# Exploring a Minibinder for Photoactive Yellow Protein

The target is photoactive yellow protein, and its sequence is: MAKTLNFSEQDAFRVLDDAPEVVLDQADFGIIKMTRKGEVMHYNPYESALAGIAPQDALGKNFFTQIAPCTNNFMVAARFMQEEEPVDETIPYVFTYKMTPTKVTLRLLAPRGEDHVYLLVKKE

The starting minibinder, which serves as the first reference, is: PSREEEIEFYKKTLKLGEKFLNGEISVEEKLERIDELIEEYAENEEMKKHLIMMANRGGDLPPSEEMHRRNAREQIRFVKKKLKKLQ

Predicted complex (target, then binder):
């Protein structure tokens, strides 16, 4: 349970919150933990390899404006910044890392009343 | 800008999103008209930054027409919620 994370986990937000960082770092999908405004709190090795950004270089940066400007729109960033509705949605997406389009599946996790959110990224 | 001017801005951006989705204007034309609205309603640099954020003009453009259409649908949903709160 805590040692194997599932991209499609039904109770994903709680499972991710309870997981030690070493478990997040072993996941076979990208995990970005951030504030609702996009300040990165955790950035796992899978996402690091996909994006070409070292985890320590991502920490404290704004995900939407500094790391992944292709998400600074109404499909992703705006979904996290609003607190009126809970968000648990899985959508197809295209990242433009290194000027190369990469097809991914995104899962947006932003339950009501939480001070942080998760973006999960699975390469197709 | 007054509350009434903010409502007017949102109503106009809403119409542009709808025209794009209906095939009446291109994505380039939609974006150009949004930039014109930001300049029209921005009374100072602080307001301009706010309007850019609310119109989400600060990010990279989606790479495909399909993603532009998805983004416009989300924009319309967002703007409608804002209008309900302001009105």
């Amino acid at each position: 349970m805590a040692k194997t994370l599932n991209f499609s986990e039904q109770d994903a937000f709680r499972v991710l919150d309870d997981a030690p960082e070493v478990v997040l770092d072993q996941a076979d999908f990208g995990i970005i933990k951030m504030t609702r405004k996009g300040e990165v709190m955790h950035y796992n090795p899978y996402e690091s390899a996909l994006a070409g950004i070292a985890p320590q270089d991502a920490l404290g940066k704004n995900f939407f404006t500094q790391i992944a400007p292709c998400t600074n729109n109404f499909m992703v960033a705006a979904r996290f910044m609003q607190e009126e509705e809970p968000v648990d949605e899985t959508i197809p997406y295209v990242f433009t890392y290194k000027m190369t389009p990469t097809k991914v599946t995104l899962r947006l996790l932003a339950p009501r009343g939480e001070d942080h959110v998760y973006l999960l990224v699975k390469k197709e | 800008p007054s509350r009434e001017e903010e409502i007017e801005f949102y109503k106009k951006t809403l119409k542009l999103g709808e025209k794009f989705l209906n095939g009446e204007i291109s994505v380039e034309e939609k974006l150009e008209r949004i930039d014109e609205l930001i300049e029209e309603y921005a009374e100072n640099e602080e307001m301009k930054k706010h309007l850019i954020m609310m119109a989400n003009r600060g990010g990279d453009l989606p790479p495909s027409e399909e993603m532009h259409r998805r983004n416009a649908r989300e924009q319309i949903r967002f703007v409608k919620k804002k209008l309900k709160k302001l009105q």

Every structure here is modelled, and every gain, loss or neutral effect on binding is a computed estimate, not a laboratory measurement.

## 1. What do R to L at position 70 and Q to D at position 75 do together?

The pair is predicted to strongly diminish binding, so the reference stays. Both residues sit on the binder's helix 4. In the reference, R70 lies against target M75 and its side chain hydrogen-bonds to the backbone of target P92, while Q75 rests on target F74. The variant gives no placement worth trusting. Leucine cannot form R70's polar bond, which may contribute, but the two mutations are not separated.

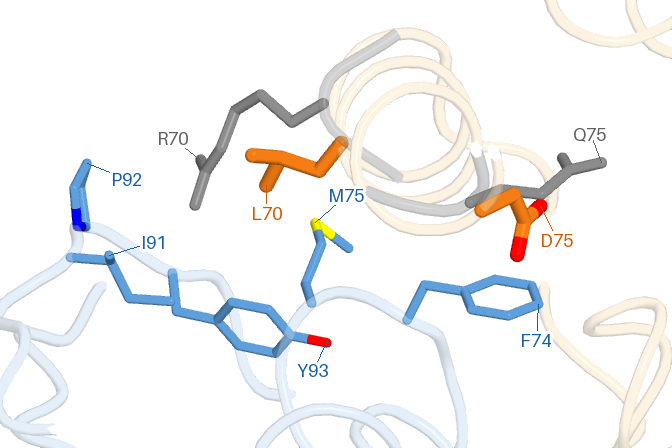
Close-up of R to L at position 70 and Q to D at position 75, laid onto the earlier design's pose, with old side chains gray, new ones orange and target residues F74, M75, I91, P92 and Y93 blue. Dashes in these pictures mark polar contacts in a single prediction; only those that persist from model to model count as bonds in the text.

## 2. What about E to S at position 74 with K to H at position 85?

This variant, too, is predicted to diminish binding by a large margin, and the reference is kept. On helix 4, E74 covers target F74 and M75, and K85 forms a salt bridge with target E84. No reliable pose emerges after the change. Serine is much smaller than glutamate, and histidine is a weaker positive partner than lysine; either could matter, and the result cannot say which.

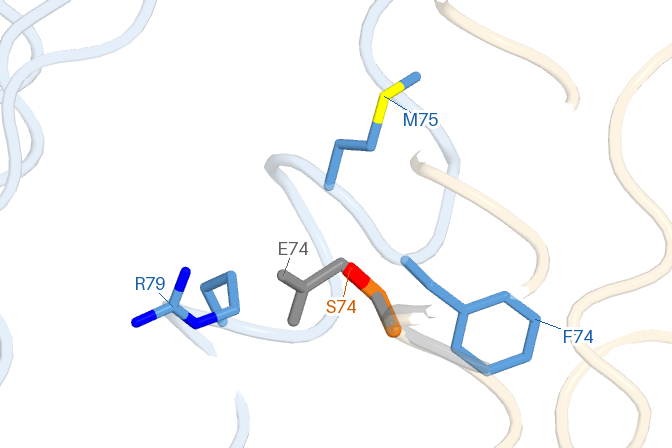
Close-up of E to S at position 74, laid onto the earlier design's pose, with target residues F74, M75 and R79.

## 3. Can the binder take G to I at position 59 and R to F at position 70?

Binding is predicted to diminish sharply, leaving the reference in place. G59, in a loop, only grazes target P69 and N72; R70 makes the contacts with target M75 and P92 described above. The model cannot settle the variant's position. Phenylalanine is large but cannot replace arginine's polar bond, a plausible part of the loss, though the bulk added at position 59 arrives at the same time.

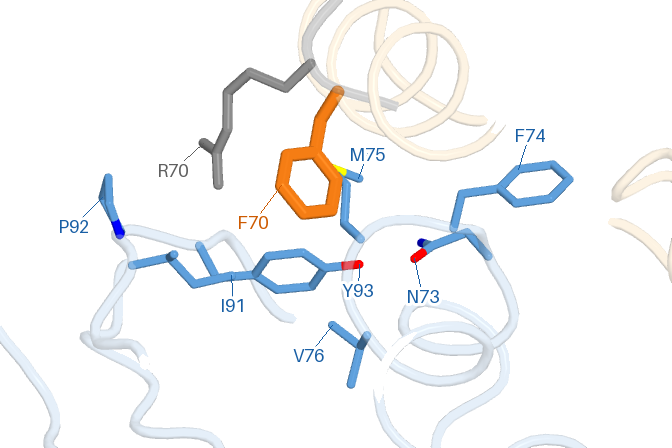
Close-up of R to F at position 70, laid onto the earlier design's pose, with target residues N73, F74, M75, V76, I91, P92 and Y93.

## 4. Does I to V at position 76 matter?

It is predicted to boost binding, and this variant becomes the new reference. Position 76 is on helix 4, yet neither isoleucine nor the slightly smaller valine holds a steady contact with the target. The interface contacts therefore do not explain the gain.

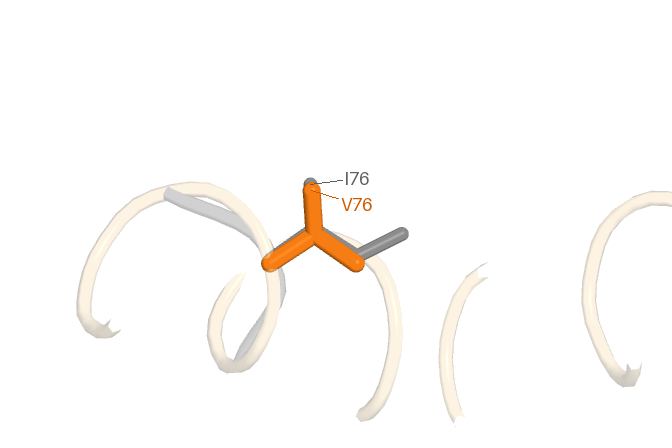
Close-up of I to V at position 76, where no target residue is close enough to be drawn.

## 5. What if Q75 is only shortened, with Q to N at position 75?

Even this small mutation is predicted to diminish binding severely, and the reference does not change. N75 still rests on target F74, as Q75 did. Around it, binder F78 gains contact with target Q82, while binder E74 loses target M75 and D60 loses its backbone bond to target P69. Asparagine has the same amide group on a shorter chain, so size, not polarity, is the likelier issue.

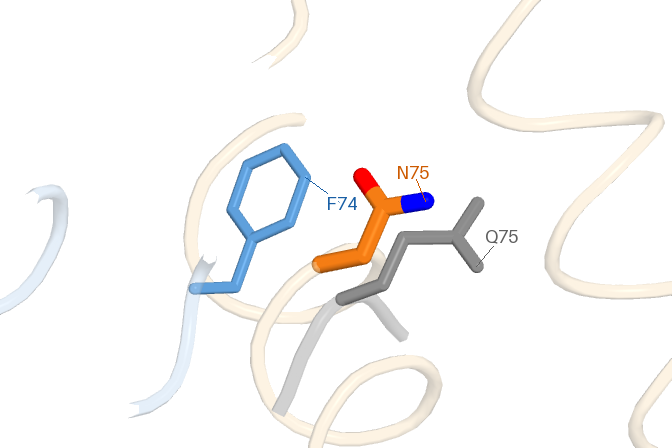
Close-up of Q to N at position 75, with target residue F74.

## 6. How does N to L at position 71 fare?

The variant is predicted to diminish binding, and the reference holds. In helix 4, the side chain of N71 hydrogen-bonds to the backbone of target F74 and also touches F74 and M75. L71 instead meets target Y93 and V94, in a different overall pose. Leucine finds nonpolar neighbors but cannot make the hydrogen bond, which probably costs more than the new contacts return.

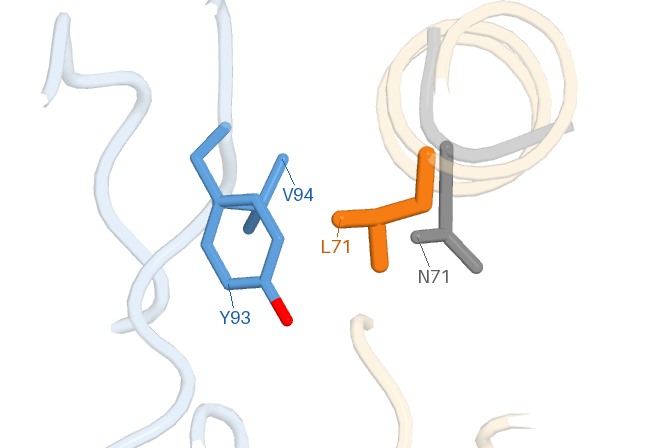
Close-up of N to L at position 71, with the old binder laid onto the new pose and target residues Y93 and V94.

## 7. Is there room for A to V at position 55?

A steep drop in binding is predicted, so the reference remains. A55, in helix 3, lies at the edge of target F74, and V55 touches it just as lightly. Elsewhere, binder D60 picks up a contact with target C70. Nothing in these contacts accounts for so large a loss.

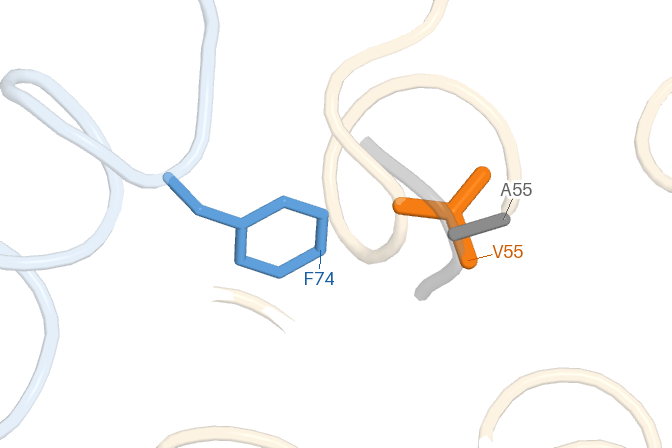
Close-up of A to V at position 55, with target residue F74.

## 8. Is the charge at position 81 needed, or will K to N do?

Binding is predicted to stay about level, and the reference is retained. K81, on helix 4, forms a salt bridge with target E85; uncharged N81 merely brushes that residue. The likely reading is that this salt bridge contributes little overall.

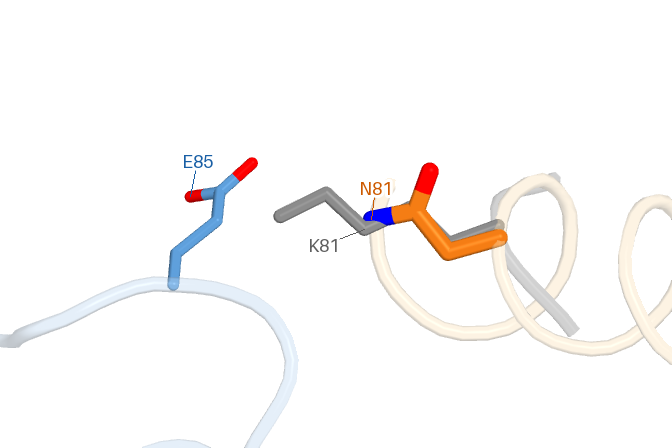
Close-up of K to N at position 81, with target residue E85.

## 9. And K to H at position 81?

Here the mutation is predicted to diminish binding, and the reference stands. The salt bridge from K81 to target E85 gives way to a hydrogen bond and close contact between H81 and target E84. Since asparagine also lacks the salt bridge without a clear penalty, losing that bridge is not a sufficient explanation. The contacts leave the cause open.

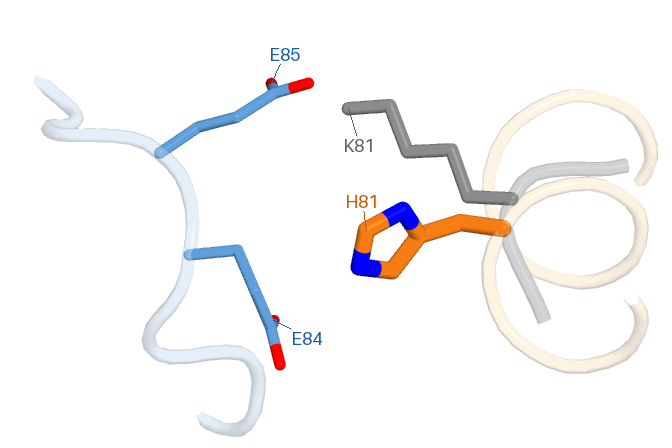
Close-up of K to H at position 81, with target residues E84 and E85.

## 10. Would an aromatic ring suit target F74, with Q to F at position 75?

The prediction is that it would greatly diminish binding, so the reference carries on. Q75 lies against target F74, where a second ring might seem welcome, but the variant yields no dependable pose. Phenylalanine is bulkier than glutamine and lacks its polar amide; either difference may be poorly tolerated here.

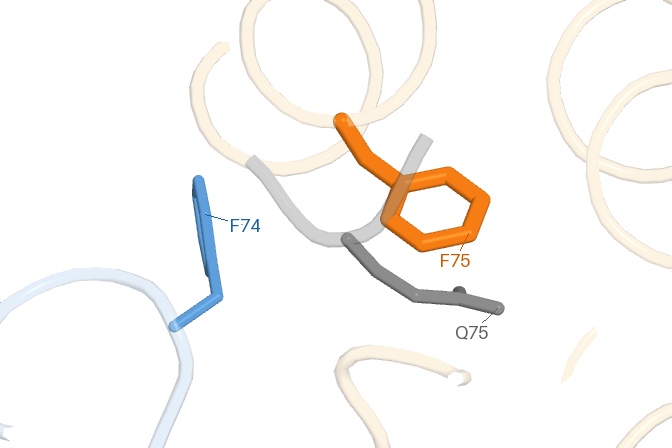
Close-up of Q to F at position 75, with target residue F74.

## 11. What follows from Q to R at position 75 and K to L at position 81?

Together they are predicted to diminish binding heavily, and the reference is unchanged. The starting contacts are Q75 on target F74 and the salt bridge from K81 to target E85. The variant's placement is too uncertain to interpret. Arginine brings extra length and charge to position 75, a possible source of trouble, but L81 could share the blame.

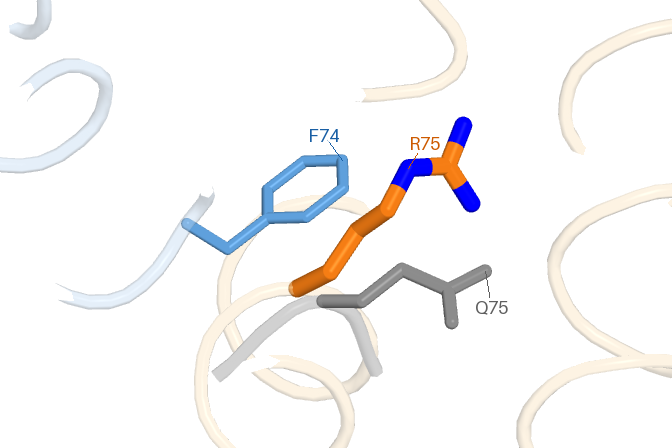
Close-up of Q to R at position 75, laid onto the earlier design's pose, with target residue F74.

## 12. What do N to M at position 56 and L to V at position 61 bring to the loop?

This pair is predicted to boost binding and becomes the new reference. N56 hydrogen-bonds to the backbone of target N73 and touches N73 and F74. M56 gives up that bond but spreads over target N72, N73 and F74, while D60 gains contact with target C70. Position 61 has no steady target contact before or after. Methionine's larger nonpolar surface may help, though the share owed to V61 is unknown.

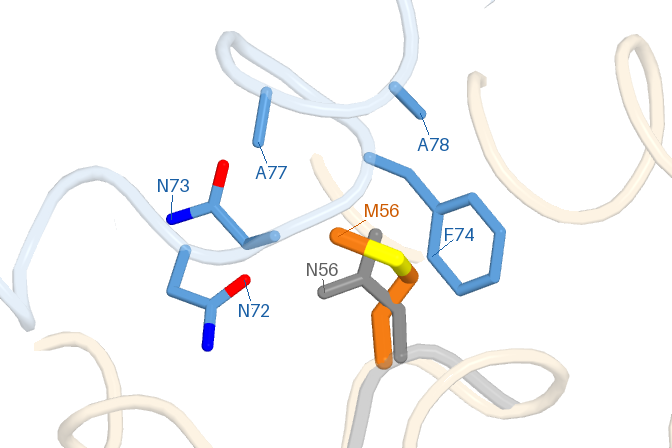
Close-up of N to M at position 56, with target residues N72, N73, F74, A77 and A78.

## 13. Can two rings help, through A to F at position 55 and D to F at position 60?

They are predicted to diminish binding, so the reference is kept. F55 now lies firmly on target F74, and F60 reaches target M99, but D60's contacts with target P69 and C70 disappear, including its backbone bond to P69. The pose shifts: M56 loses target N72, N73 and F74, while binder M53 and M54 pick up P69, N72 and N73 between them. The added aromatic bulk probably forces this trade, without showing which ring is at fault.

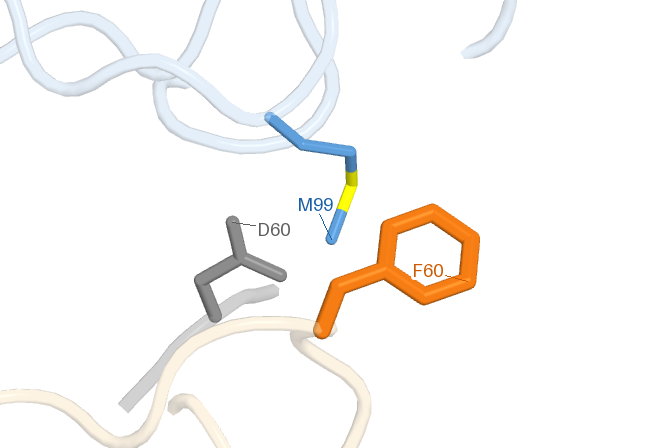
Close-up of D to F at position 60, with the old binder laid onto the new pose and target residue M99.

## 14. Is P63 replaceable, with P to I at position 63?

A large fall in binding is predicted, and the reference survives. Loop residue P63 rests on target V94; I63 has no steady contact. D60 also loses target P69 and C70, while M56 moves to target A77, A78 and M81. Isoleucine is nonpolar too, so a difference in shape is a likelier cause than polarity.

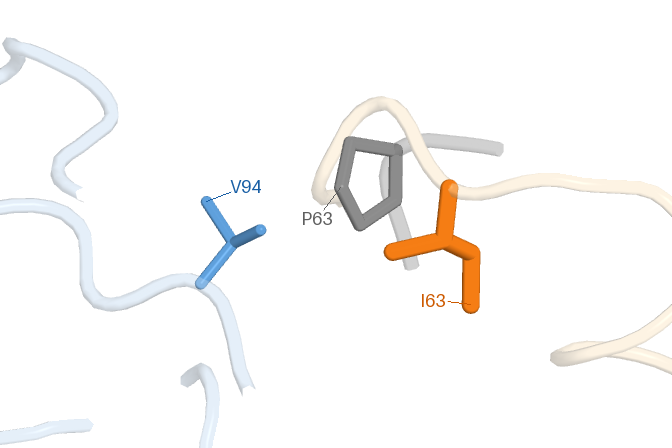
Close-up of P to I at position 63, with target residue V94.

## 15. Does a longer amide work, with N to Q at position 71?

It is predicted to diminish binding drastically, and the reference persists. N71 bonds to the backbone of target F74 and touches F74 and M75. With Q71, no convincing pose is found. Glutamine keeps the amide but is longer, which suggests that polarity alone is not enough here and that size counts as well.

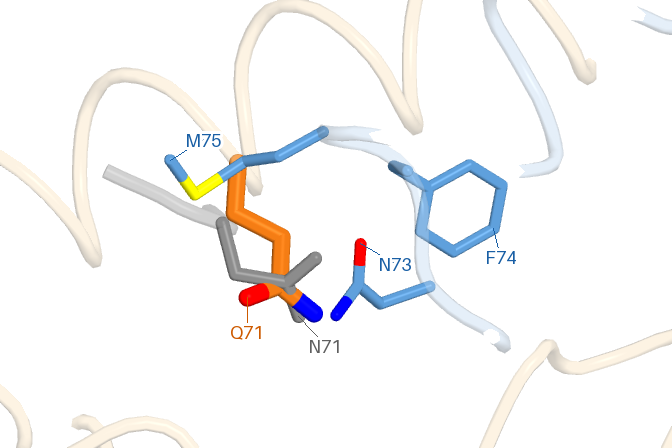
Close-up of N to Q at position 71, with target residues N73, F74 and M75.

## 16. What happens with H to F at position 50 and M to N at position 56?

The combination is predicted to boost binding, and it takes over as the reference. H50, on helix 3, has no steady target contact, whereas F50 lies on target F74. N56, the starting residue restored, hydrogen-bonds to target N73 in place of M56's broader contacts. The pose shifts, bringing M53 onto target N72, N73 and F74 as D60 leaves P69 and C70. Ring-to-ring contact at F74 may help, but the two mutations are not tested apart.

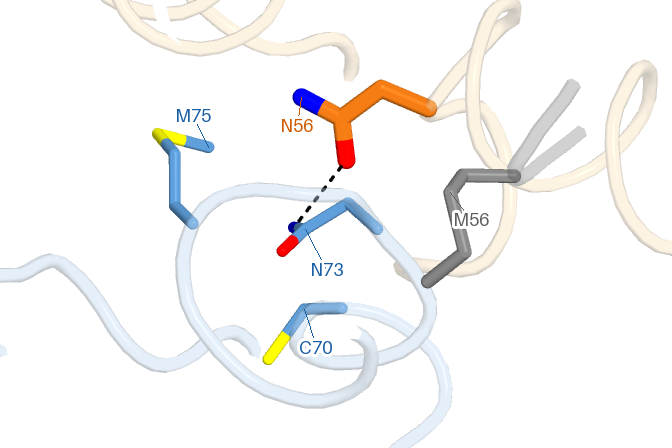
Close-up of M to N at position 56, with the old binder laid onto the new pose and target residues C70, N73 and M75.

## 17. Could a smaller polar ring serve, with R to H at position 70?

Binding is predicted to diminish markedly, so the reference is not replaced. R70 still touches target M75 and bonds to the backbone of P92, but H70 leaves the model without a credible pose. Histidine is shorter and less reliably charged than arginine, so it probably cannot fill the same role.

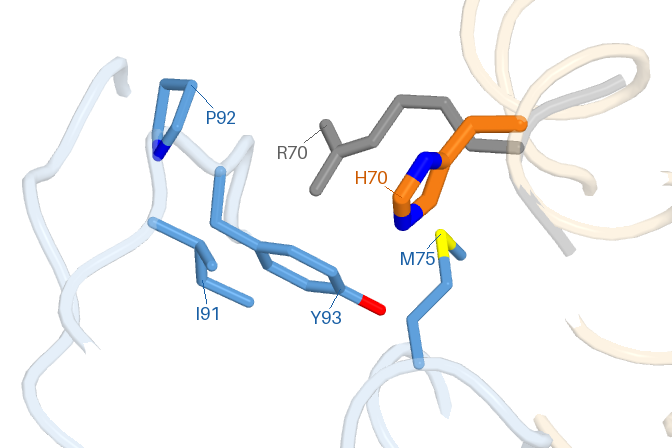
Close-up of R to H at position 70, laid onto the earlier design's pose, with target residues M75, I91, P92 and Y93.

## What does this target want from a binder?

The best design overall is the variant with F50 and N56, predicted to bind far better than the start. It differs from the starting sequence by H to F at position 50, L to V at position 61 and I to V at position 76: PSREEEIEFYKKTLKLGEKFLNGEISVEEKLERIDELIEEYAENEEMKKFLIMMANRGGDVPPSEEMHRRNAREQVRFVKKKLKKLQ

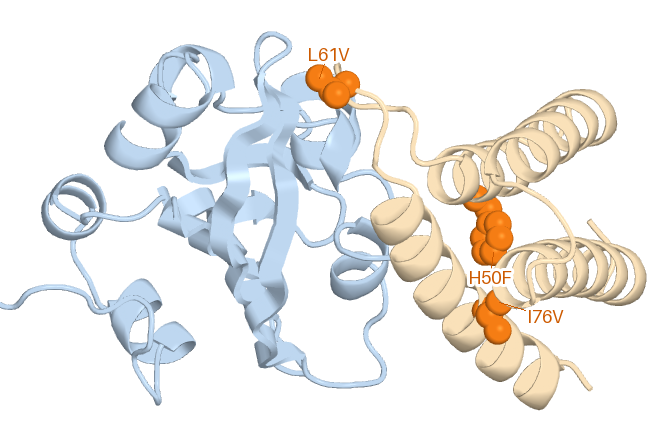
The whole final complex, with the target pale blue, the binder pale orange and the side chains that differ from the start shown as orange spheres.

The predictions favor a binder built around target F74 and its neighbors N72, N73 and M75. On helix 3, F50, M53 and M54 offer nonpolar surface to this loop, while N56 adds a polar bond to N73. Methionine at position 56 also appears in an improved variant, so that site is not settled.

Helix 4 looks least forgiving. The predictions favor arginine at position 70, near M75 and P92, asparagine at 71, bonded to the backbone of F74, and glutamine at 75, against F74. Every replacement tried at these sites does worse, although some came with a partner. E74 and K85 are best kept, with less certainty, because they were changed only together. K81 is more flexible: asparagine is tolerated, histidine is not favored.

In the loop, P63 is worth keeping. In the final pose, D60 bonds to T96, K98 and M99, and V61 touches T96 and M99. Added bulk at position 55 is best avoided, and so, more tentatively, is bulk at 59 or a ring at 60. The gain from V76 remains a useful caution: a mutation can improve the prediction without touching the target.